Engineer: The target is an excisionase from Hydrogenophaga sp., possibly just one domain of it, and the binder is a nanobody.

Target sequence: MSHDFNHSVDRWVLVNVLSEYTGYSDDAVRAKIRRGDWVCGPHWRKAPDGRIVFNLTRIQAWMAGS

Starting nanobody: QVQLVESGGGSVQPGGSLRLSCVVSGYTASTDYMGWFRQVPGKGLEWVSGINLGSGSTYYADSVKGRFTISQDNAKNTVYLQMNSLKPEDTAMYYCAADRGRLSLDYDDYYWGKGTQVTVSS

A model of the two together, with the target as the first chain:
């Protein structure tokens, strides 16, 4: 079985798409940021319109134990 | 209770200027972002400009860069949008918004003003 080296490309998404892919509620997402489970820069950042955007690729890696 | 009140809208000719103001009253200790948004009837809300109140960093939609300037006056709890070189496509209801001091995941996490109309026509 050949593995493509999984060179995941960063995918920055708003919370609605993040919730769709991860199943986390808005409150769960806020808790992960507050606790430091997700780090500003690698996992999330503030967009110019003030909303938080999430690196879905890195969050999914975190969910998988990376 | 936080209130945002916009003013300074009106009618101008293409190429004209207007200065919008957004006065913030009530509890604002946790707000770190304020922004201007606009809406044309029948279209979705469009982000125009924003400012991080702590760092002073400013941001602009590509459609307004070089023509609009956002600024703040903390002594007056006021954010301004100086709009120069106005075009007919800038015609919209303009809204001021401020984050609620929570991580702002969507626009429901903001306080919103009632809006001020800007009309650019010959």
């Amino acid at each position: 079985m050949s593995h493509d080296f999984n060179h995941s490309v960063d995918r920055w998404v708003l919370v609605n798409v993040l919730s769709e892919y991860t199943g986390y509620s808005d409150d769960a997402v806020r808790a992960k940021i507050r606790r430091g489970d997700w780090v500003c820069g690698p996992h999330w950042r503030k967009a110019p319109d003030g909303r938080i955007v999430f690196n879905l690729t890195r969050i999914q890696a975190w969910m998988a134990g990376s | 209770q936080v209130q945002l009140v916009e003013s300074g809208g009106g009618s101008v000719q293409p190429g004209g200027s207007l200065r919008l103001s957004c006065v913030v009253s009530g509890y604002t200790a946790s707000t770190d972002y304020m922004g201007w948004f606009r809406q044309v009837p029948g279209k979705g809300l469009e982000w125009v400009s924003g400012i991080n109140l702590g760092s002073g960093s400013t941001y602009y939609a590509d459609s307004v860069k070089g023509r609009f300037t956002i600024s703040q006056d903390n002594a007056k709890n006021t954010v301004y949008l100086q709009m120069n070189s106005l075009k007919p496509e800038d015609t919209a209801m303009y809204y001021c918004a401020a984050d609620r001091g929570r991580l702002s995941l969507d626009y429901d996490d903001y306080y919103w003003g009632k809006g001020t109309q800007v009309t650019v026509s010959s």

Where is the site?

Analyst: It spans the target's helical residues around Val15 and from Asp26 to Arg34, plus the strands and loop from Lys46 to Phe54. All structures and binding outcomes here are computed, not measured. Numbering is sequential along each chain and follows no antibody scheme.

Engineer: The first round makes Gly101Asp and Asp106Lys in the binder's CDR3. Gly101 has no stable contact, and Asp106 sits near the target's Asp26. Is the pair predicted to gain affinity?

Analyst: Yes, predicted affinity improves greatly. Lys106 forms a salt bridge with target Asp26, hydrogen-bonds to Asn16 and rests against Val15, while Asp101 only grazes target Arg34. Binder Leu103 shifts its packing from target Arg30 to Arg34. Turning repulsion into attraction probably helps, though neither mutation is tested alone. Both enter the parent sequence, the best design so far, on which each round builds.

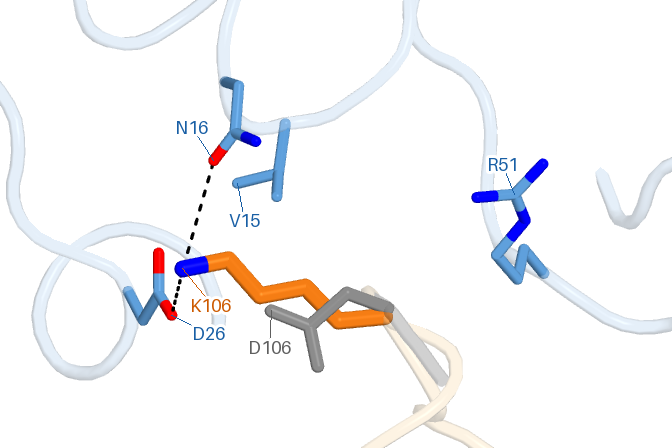
Asp106Lys beside target Val15, Asn16, Asp26 and Arg51, with the old side chain gray, the new one orange and target residues blue. Dashes in these pictures mark polar contacts in a single prediction; the text follows the consensus of the predictions, so the two can differ.

Engineer: Next come Asp99Glu and Leu105Trp in CDR3. Asp99 pairs with target Lys46, and Leu105 nestles among target Val15, Asp26, Arg30, Ile52 and Phe54. Does the modelled variant bind more tightly than the parent sequence?

Analyst: No, it is predicted to bind far less tightly, and no reliable pose emerges. Tryptophan may overfill the leucine's space, or the longer glutamate may misalign the salt bridge.

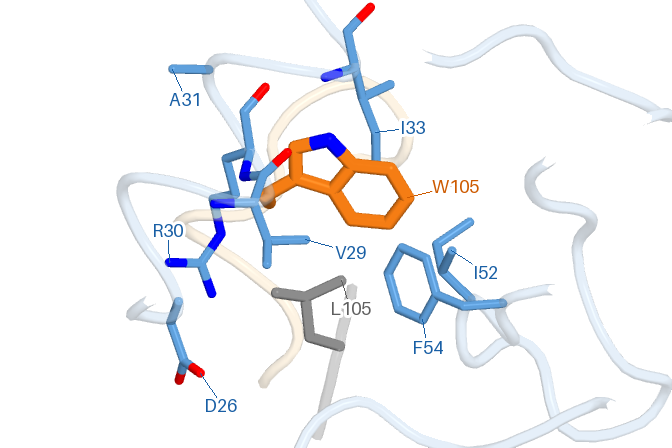
Leu105Trp overlaid on the parent's pose, with target residues including Asp26, Arg30, Ile52 and Phe54.

Engineer: Ser104 in CDR3 shares a backbone-to-backbone hydrogen bond with target Ile52. Does Ser104Ala weaken predicted binding?

Analyst: No, it strengthens predicted binding and joins the parent sequence. Alanine keeps that bond, which needs no hydroxyl. The contacts are unchanged, so they don't explain the gain.

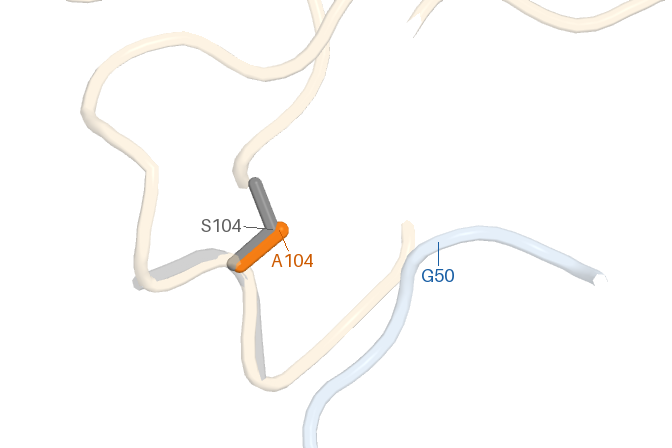
Ser104Ala near target Gly50.

Engineer: Now Asp32Trp in CDR1 with Tyr107Asn in CDR3. Asp32 forms a salt bridge with target Lys46, while Tyr107 hydrogen-bonds to target Asp49 and Arg51 and lies against the latter. Does this weaken or strengthen the modelled association?

Analyst: It weakens the modelled association sharply. Trp32 makes no lasting contact, Asn107 keeps only the bond to Arg51, and binder Leu105 loses touch with target Asp26. Losing either the salt bridge or the ring's packing could be responsible.

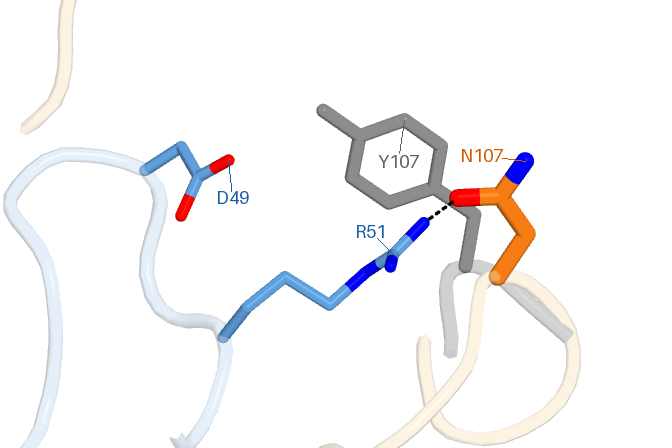
Tyr107Asn with target Asp49 and Arg51.

Engineer: Judge Lys106Ser with Asp109Thr, both in CDR3. Lys106 touches target Val15 and pairs with Asp26, and Asp109 pairs with target Arg30. Does predicted binding drop?

Analyst: Yes, it is predicted to drop steeply, leaving the binder's placement uncertain. Short, neutral side chains cannot replace either salt bridge, which is the likely cost, though their shares can't be separated.

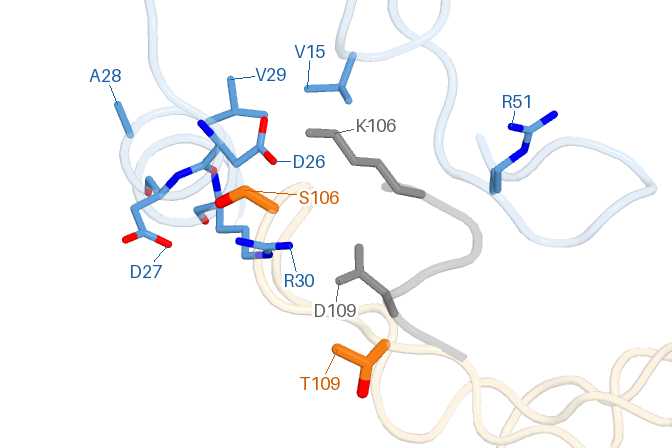
Lys106Ser and Asp109Thr superimposed on the parent's pose, with target residues including Val15, Asp26 and Arg30.

Engineer: Tyr59Phe in CDR2 comes with Tyr107Phe. Tyr59 leans on target Pro48, and Tyr107 bonds to target Asp49 and Arg51. Do these mutations raise computed affinity?

Analyst: No, computed affinity is about unchanged, so the parent sequence stays. Phe59 still meets Pro48, and Phe107 lies against Asp49 and Arg51 without hydrogen bonds. Both hydroxyls seem dispensable when the rings remain.

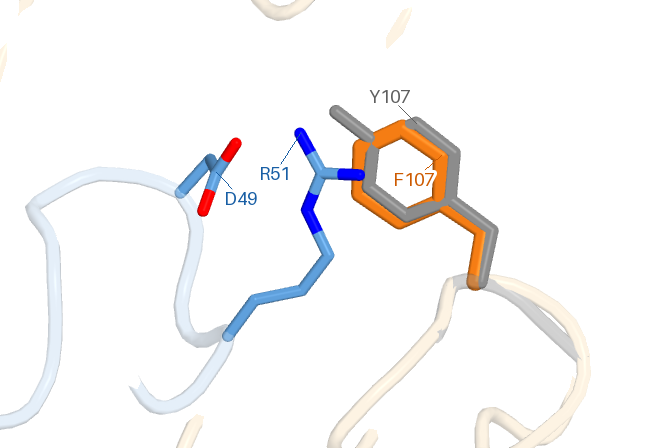
Tyr107Phe with target Asp49 and Arg51.

Engineer: Take Tyr33Trp in CDR1 with Leu103Val in CDR3. Tyr33 covers the target's Pro48 to Gly50 and bonds to the backbone of Pro48 and Asp49. Leu103 touches target Ile33 and Arg34. Is tighter binding expected?

Analyst: No, much looser binding is expected, with no dependable pose. Tryptophan might crowd the target loop, while the shorter valine might fall short of the helix.

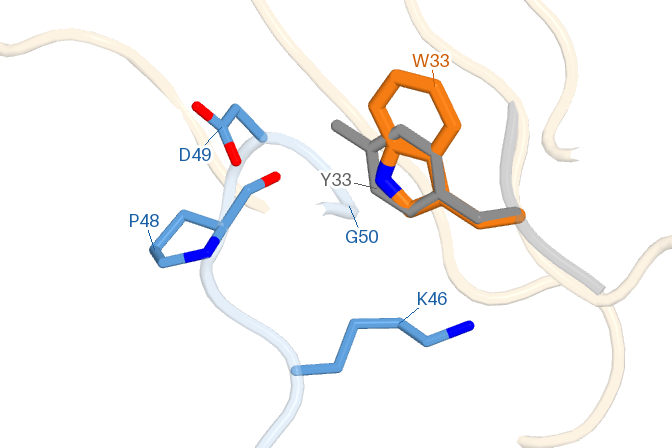
Tyr33Trp laid onto the parent's pose beside target Lys46, Pro48, Asp49 and Gly50.

Engineer: Tyr110 in CDR3 rests on target Gly50 and hydrogen-bonds to the backbone of Asp49, Gly50 and Arg51. Does Tyr110Phe weaken binding in the predictions?

Analyst: No, predicted binding looks unaffected, and the parent sequence keeps tyrosine. Phe110 loses the hydrogen bonds but stays against Gly50. Such bonds may add little overall, since the same groups can bond to water when the proteins are apart.

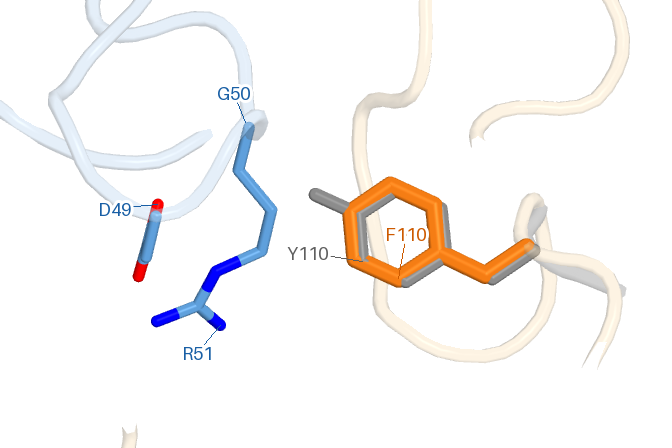
Tyr110Phe with target Asp49, Gly50 and Arg51.

Engineer: Suppose Tyr110Phe, at that same stretch of target backbone, is joined by Asp109Ser, at the salt bridge to target Arg30. Is the modelled association weaker or stronger?

Analyst: It is modelled as far weaker, and the contacts can't be assigned with confidence. Since Tyr110Phe alone is neutral, this points to Asp109Ser, probably through the loss of the charge facing Arg30.

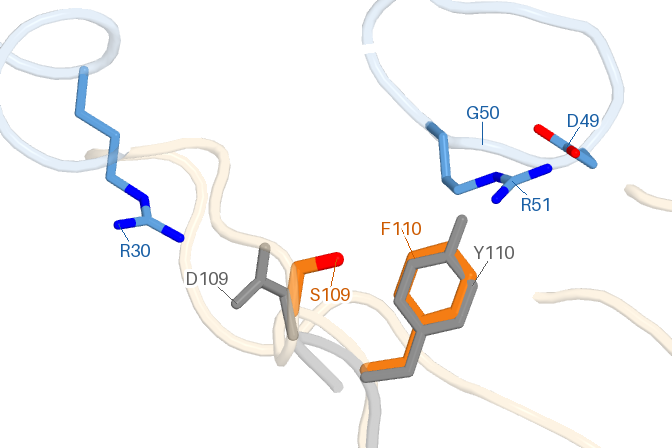
Tyr110Phe and Asp109Ser overlaid on the parent's pose, with target Arg30, Asp49, Gly50 and Arg51.

Engineer: Judge Tyr33Glu with Leu105Ile. Tyr33 lies along the target's Pro48 loop, and Leu105 reaches target Val15, Asp26, Arg30, Ile52 and Phe54. Does computed binding fall?

Analyst: Yes, computed binding falls a long way, and the pose shifts. Glu33 has no stable contact, and Ile105 misses Phe54. Binder Asp32 loses its salt bridge. In the framework, Phe37 now touches target Gly50, and Trp47 trades packing against target Pro48 and Asp49 for contact with Lys46 and a backbone bond to Pro48. An acid may be unwelcome near Asp49, and isoleucine's earlier branching may fit less well.

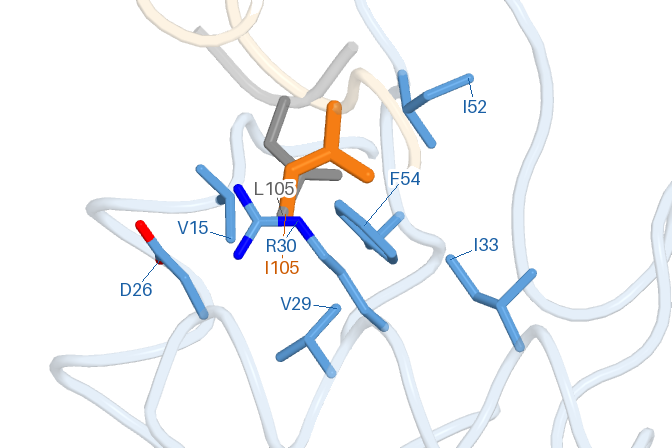
Leu105Ile among target residues including Val15, Asp26, Arg30, Ile52 and Phe54.

Engineer: Asp99Arg comes alone, replacing a salt-bridge partner of target Lys46. Is it a predicted gain-of-affinity mutation?

Analyst: No, it greatly reduces predicted affinity and yields no convincing pose. A long, positive side chain where an acid faced lysine probably brings repulsion, and perhaps crowding.

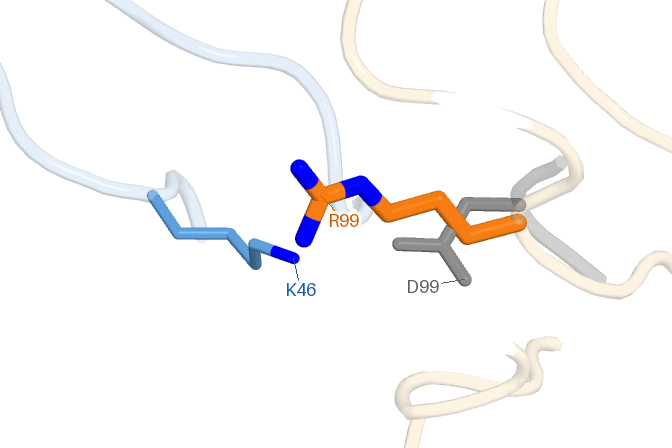
Asp99Arg superimposed on the parent's pose near target Lys46.

Engineer: Tyr59Val replaces the ring that touches target Pro48. Should this variant bind more tightly than the parent sequence?

Analyst: No, it is predicted to bind about as tightly, and it isn't kept. Val59 still reaches Pro48, and binder Phe37 picks up contact with target Asp49. A modest nonpolar surface seems enough here.

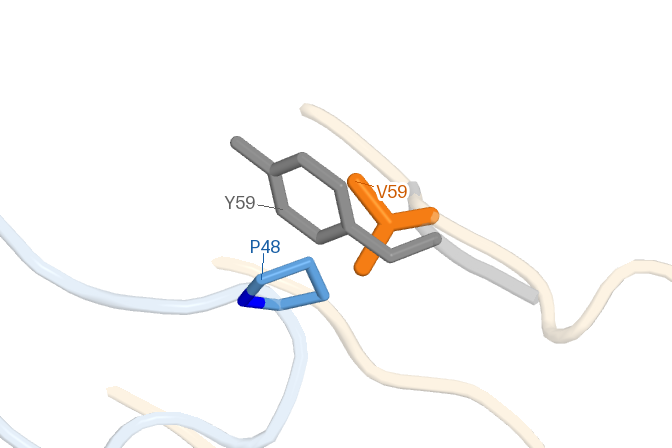
Tyr59Val beside target Pro48.

Engineer: Next are Asp109Asn and Tyr110Arg, changing the partner of target Arg30 and the ring on target Gly50. Do they weaken predicted binding?

Analyst: Yes, the predicted loss is large, with no trustworthy pose. Asparagine has roughly aspartate's shape without its charge, so the result fits a need for an acid at 109. However, Arg110 also removes a ring and adds positive charge near target Arg51.

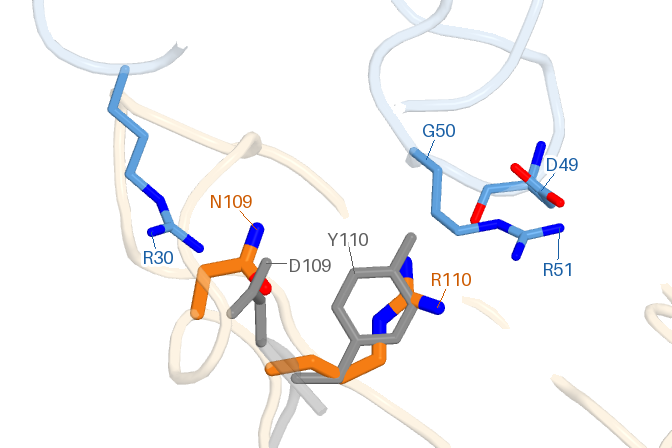
Tyr110Arg and Asp109Asn laid onto the parent's pose, with target Arg30, Asp49, Gly50 and Arg51.

Engineer: Asp32Ser and Lys106Asp alter the partners of target Lys46 and Asp26, respectively. Do they weaken or strengthen the computed association?

Analyst: They weaken the computed association severely, and the binding geometry is unresolved. Both salt bridges are presumably lost, and an acid at 106 would again repel Asp26.

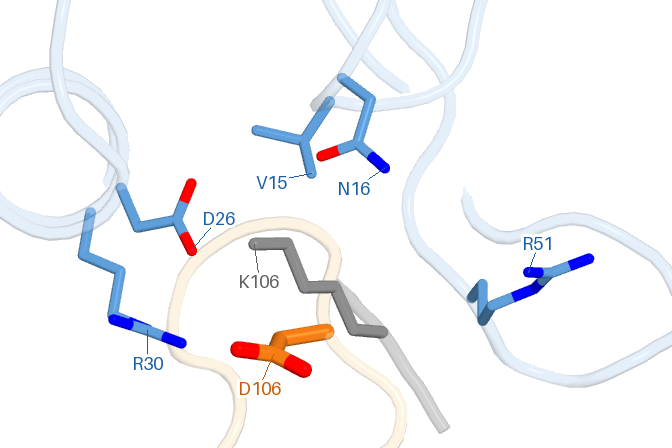
Lys106Asp overlaid on the parent's pose, with target residues including Val15, Asn16 and Asp26.

Engineer: Judge Tyr33Trp with Ala104Ser. Tyr33 bonds to the target's Pro48 loop, and Ala104 to the backbone of target Ile52. Does expected binding drop?

Analyst: Yes, expected binding drops heavily, without a credible pose. Serine undoes an earlier gain, so tryptophan can't take all the blame. Still, both variants carrying Trp33 fare badly, suggesting that it fits poorly.

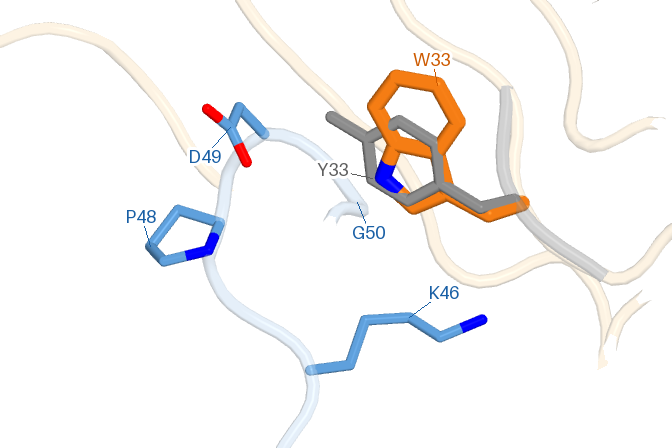
Tyr33Trp superimposed on the parent's pose, with target Lys46, Pro48, Asp49 and Gly50.

Engineer: Tyr33Asn alone changes that same residue lying across target Pro48, Asp49 and Gly50. Does it improve predicted affinity?

Analyst: No, it reduces predicted affinity. Asn33 touches only Gly50 and makes neither hydrogen bond to the backbone. Tyrosine apparently has the reach and flat surface to cover this loop.

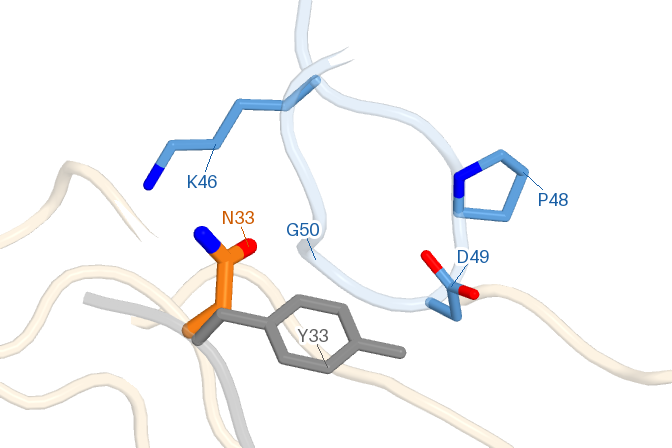
Tyr33Asn with target Lys46, Pro48, Asp49 and Gly50.

Engineer: Now Thr31Ile in CDR1 accompanies Tyr110Phe. Thr31 has no stable target contact, while Tyr110 sits on target Gly50 and bonds to the backbone there. Is the variant predicted to bind more tightly?

Analyst: Yes, tighter binding is predicted, and both mutations enter the parent sequence. Phe110 lies against target Gly50 and Arg51, while Ile31 makes no lasting contact. Binder Leu103 gains contact with target Ile52, but binder Arg102 and Tyr107 lose hydrogen bonds to target Lys46 and Asp49, respectively. Tyr110Phe alone is neutral, so Ile31 seems to contribute, by itself or in combination, though its contacts don't show how.

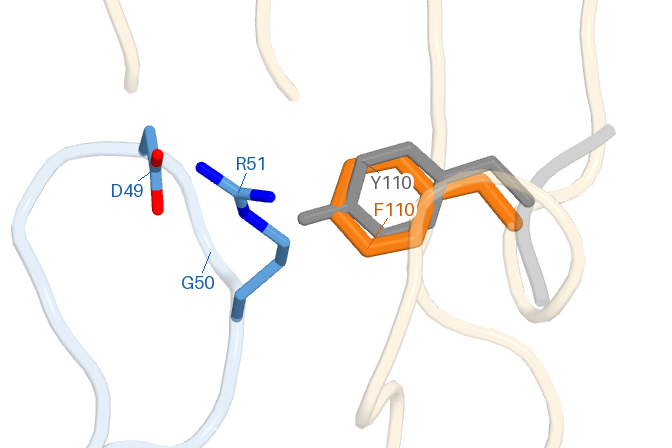
Tyr110Phe beside target Asp49, Gly50 and Arg51.

Engineer: Consider Leu103Trp with Phe110Thr. Leu103 touches target Arg30, Ile33, Arg34 and Ile52, and Phe110 covers target Gly50 and Arg51. Do they weaken modelled binding?

Analyst: Yes, modelled binding is far weaker, with no reliable arrangement of the complex. Tryptophan may be too bulky against the helix, and threonine lacks the ring's broad surface. Either could account for it.

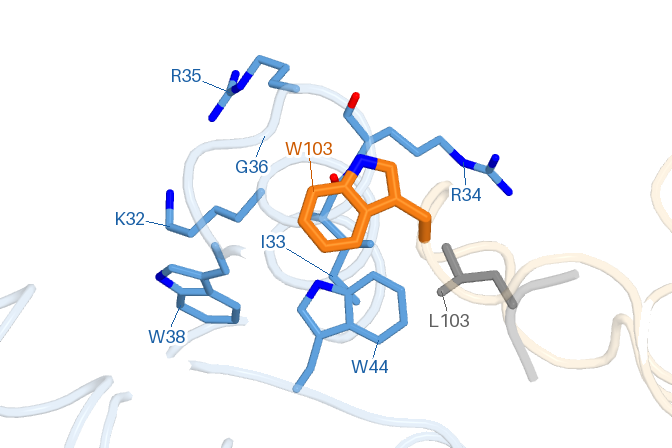
Leu103Trp laid onto the parent's pose, with target residues including Ile33 and Arg34.

Engineer: Which design is best overall?

Analyst: The one carrying Thr31Ile, Gly101Asp, Ser104Ala, Asp106Lys and Tyr110Phe. It is predicted to bind far better than the start, with a confidently modelled interface.

Its sequence: QVQLVESGGGSVQPGGSLRLSCVVSGYTASIDYMGWFRQVPGKGLEWVSGINLGSGSTYYADSVKGRFTISQDNAKNTVYLQMNSLKPEDTAMYYCAADRDRLALKYDDFYWGKGTQVTVSS

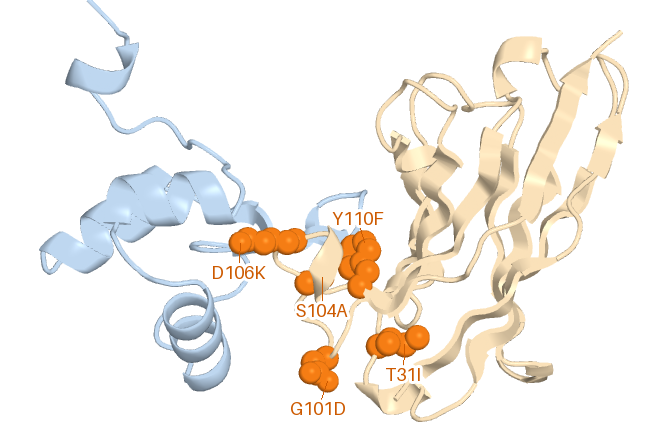
The whole final complex, with the target pale blue, the binder pale orange and side chains that differ from the start as orange spheres.

Engineer: What does this target want from a binder?

Analyst: The predictions favor matched charges: acids at binder positions 32 and 99 for target Lys46, an acid at 109 for target Arg30, and lysine at 106 for target Asp26. They favor leucines at 103 and 105 against the target's helices and strand, with alanine between them bonding through its backbone to target Ile52.

Around the target's Pro48 to Arg51, they favor tyrosine at binder position 33 and aromatic rings at 107 and 110, where hydroxyls appear optional. Framework Trp47 also lies against this loop but is never varied. Position 59 accepts tyrosine, phenylalanine or valine, and isoleucine at 31 appears useful alongside Phe110.

They argue against removing or reversing the paired charges, giving up the rings at 33, 107 or 110, and placing tryptophan at 32, 33, 103 or 105. Many of those warnings rest on paired mutations, so the clearest cases are for keeping the binder's Asp99, Tyr33 and Asp109.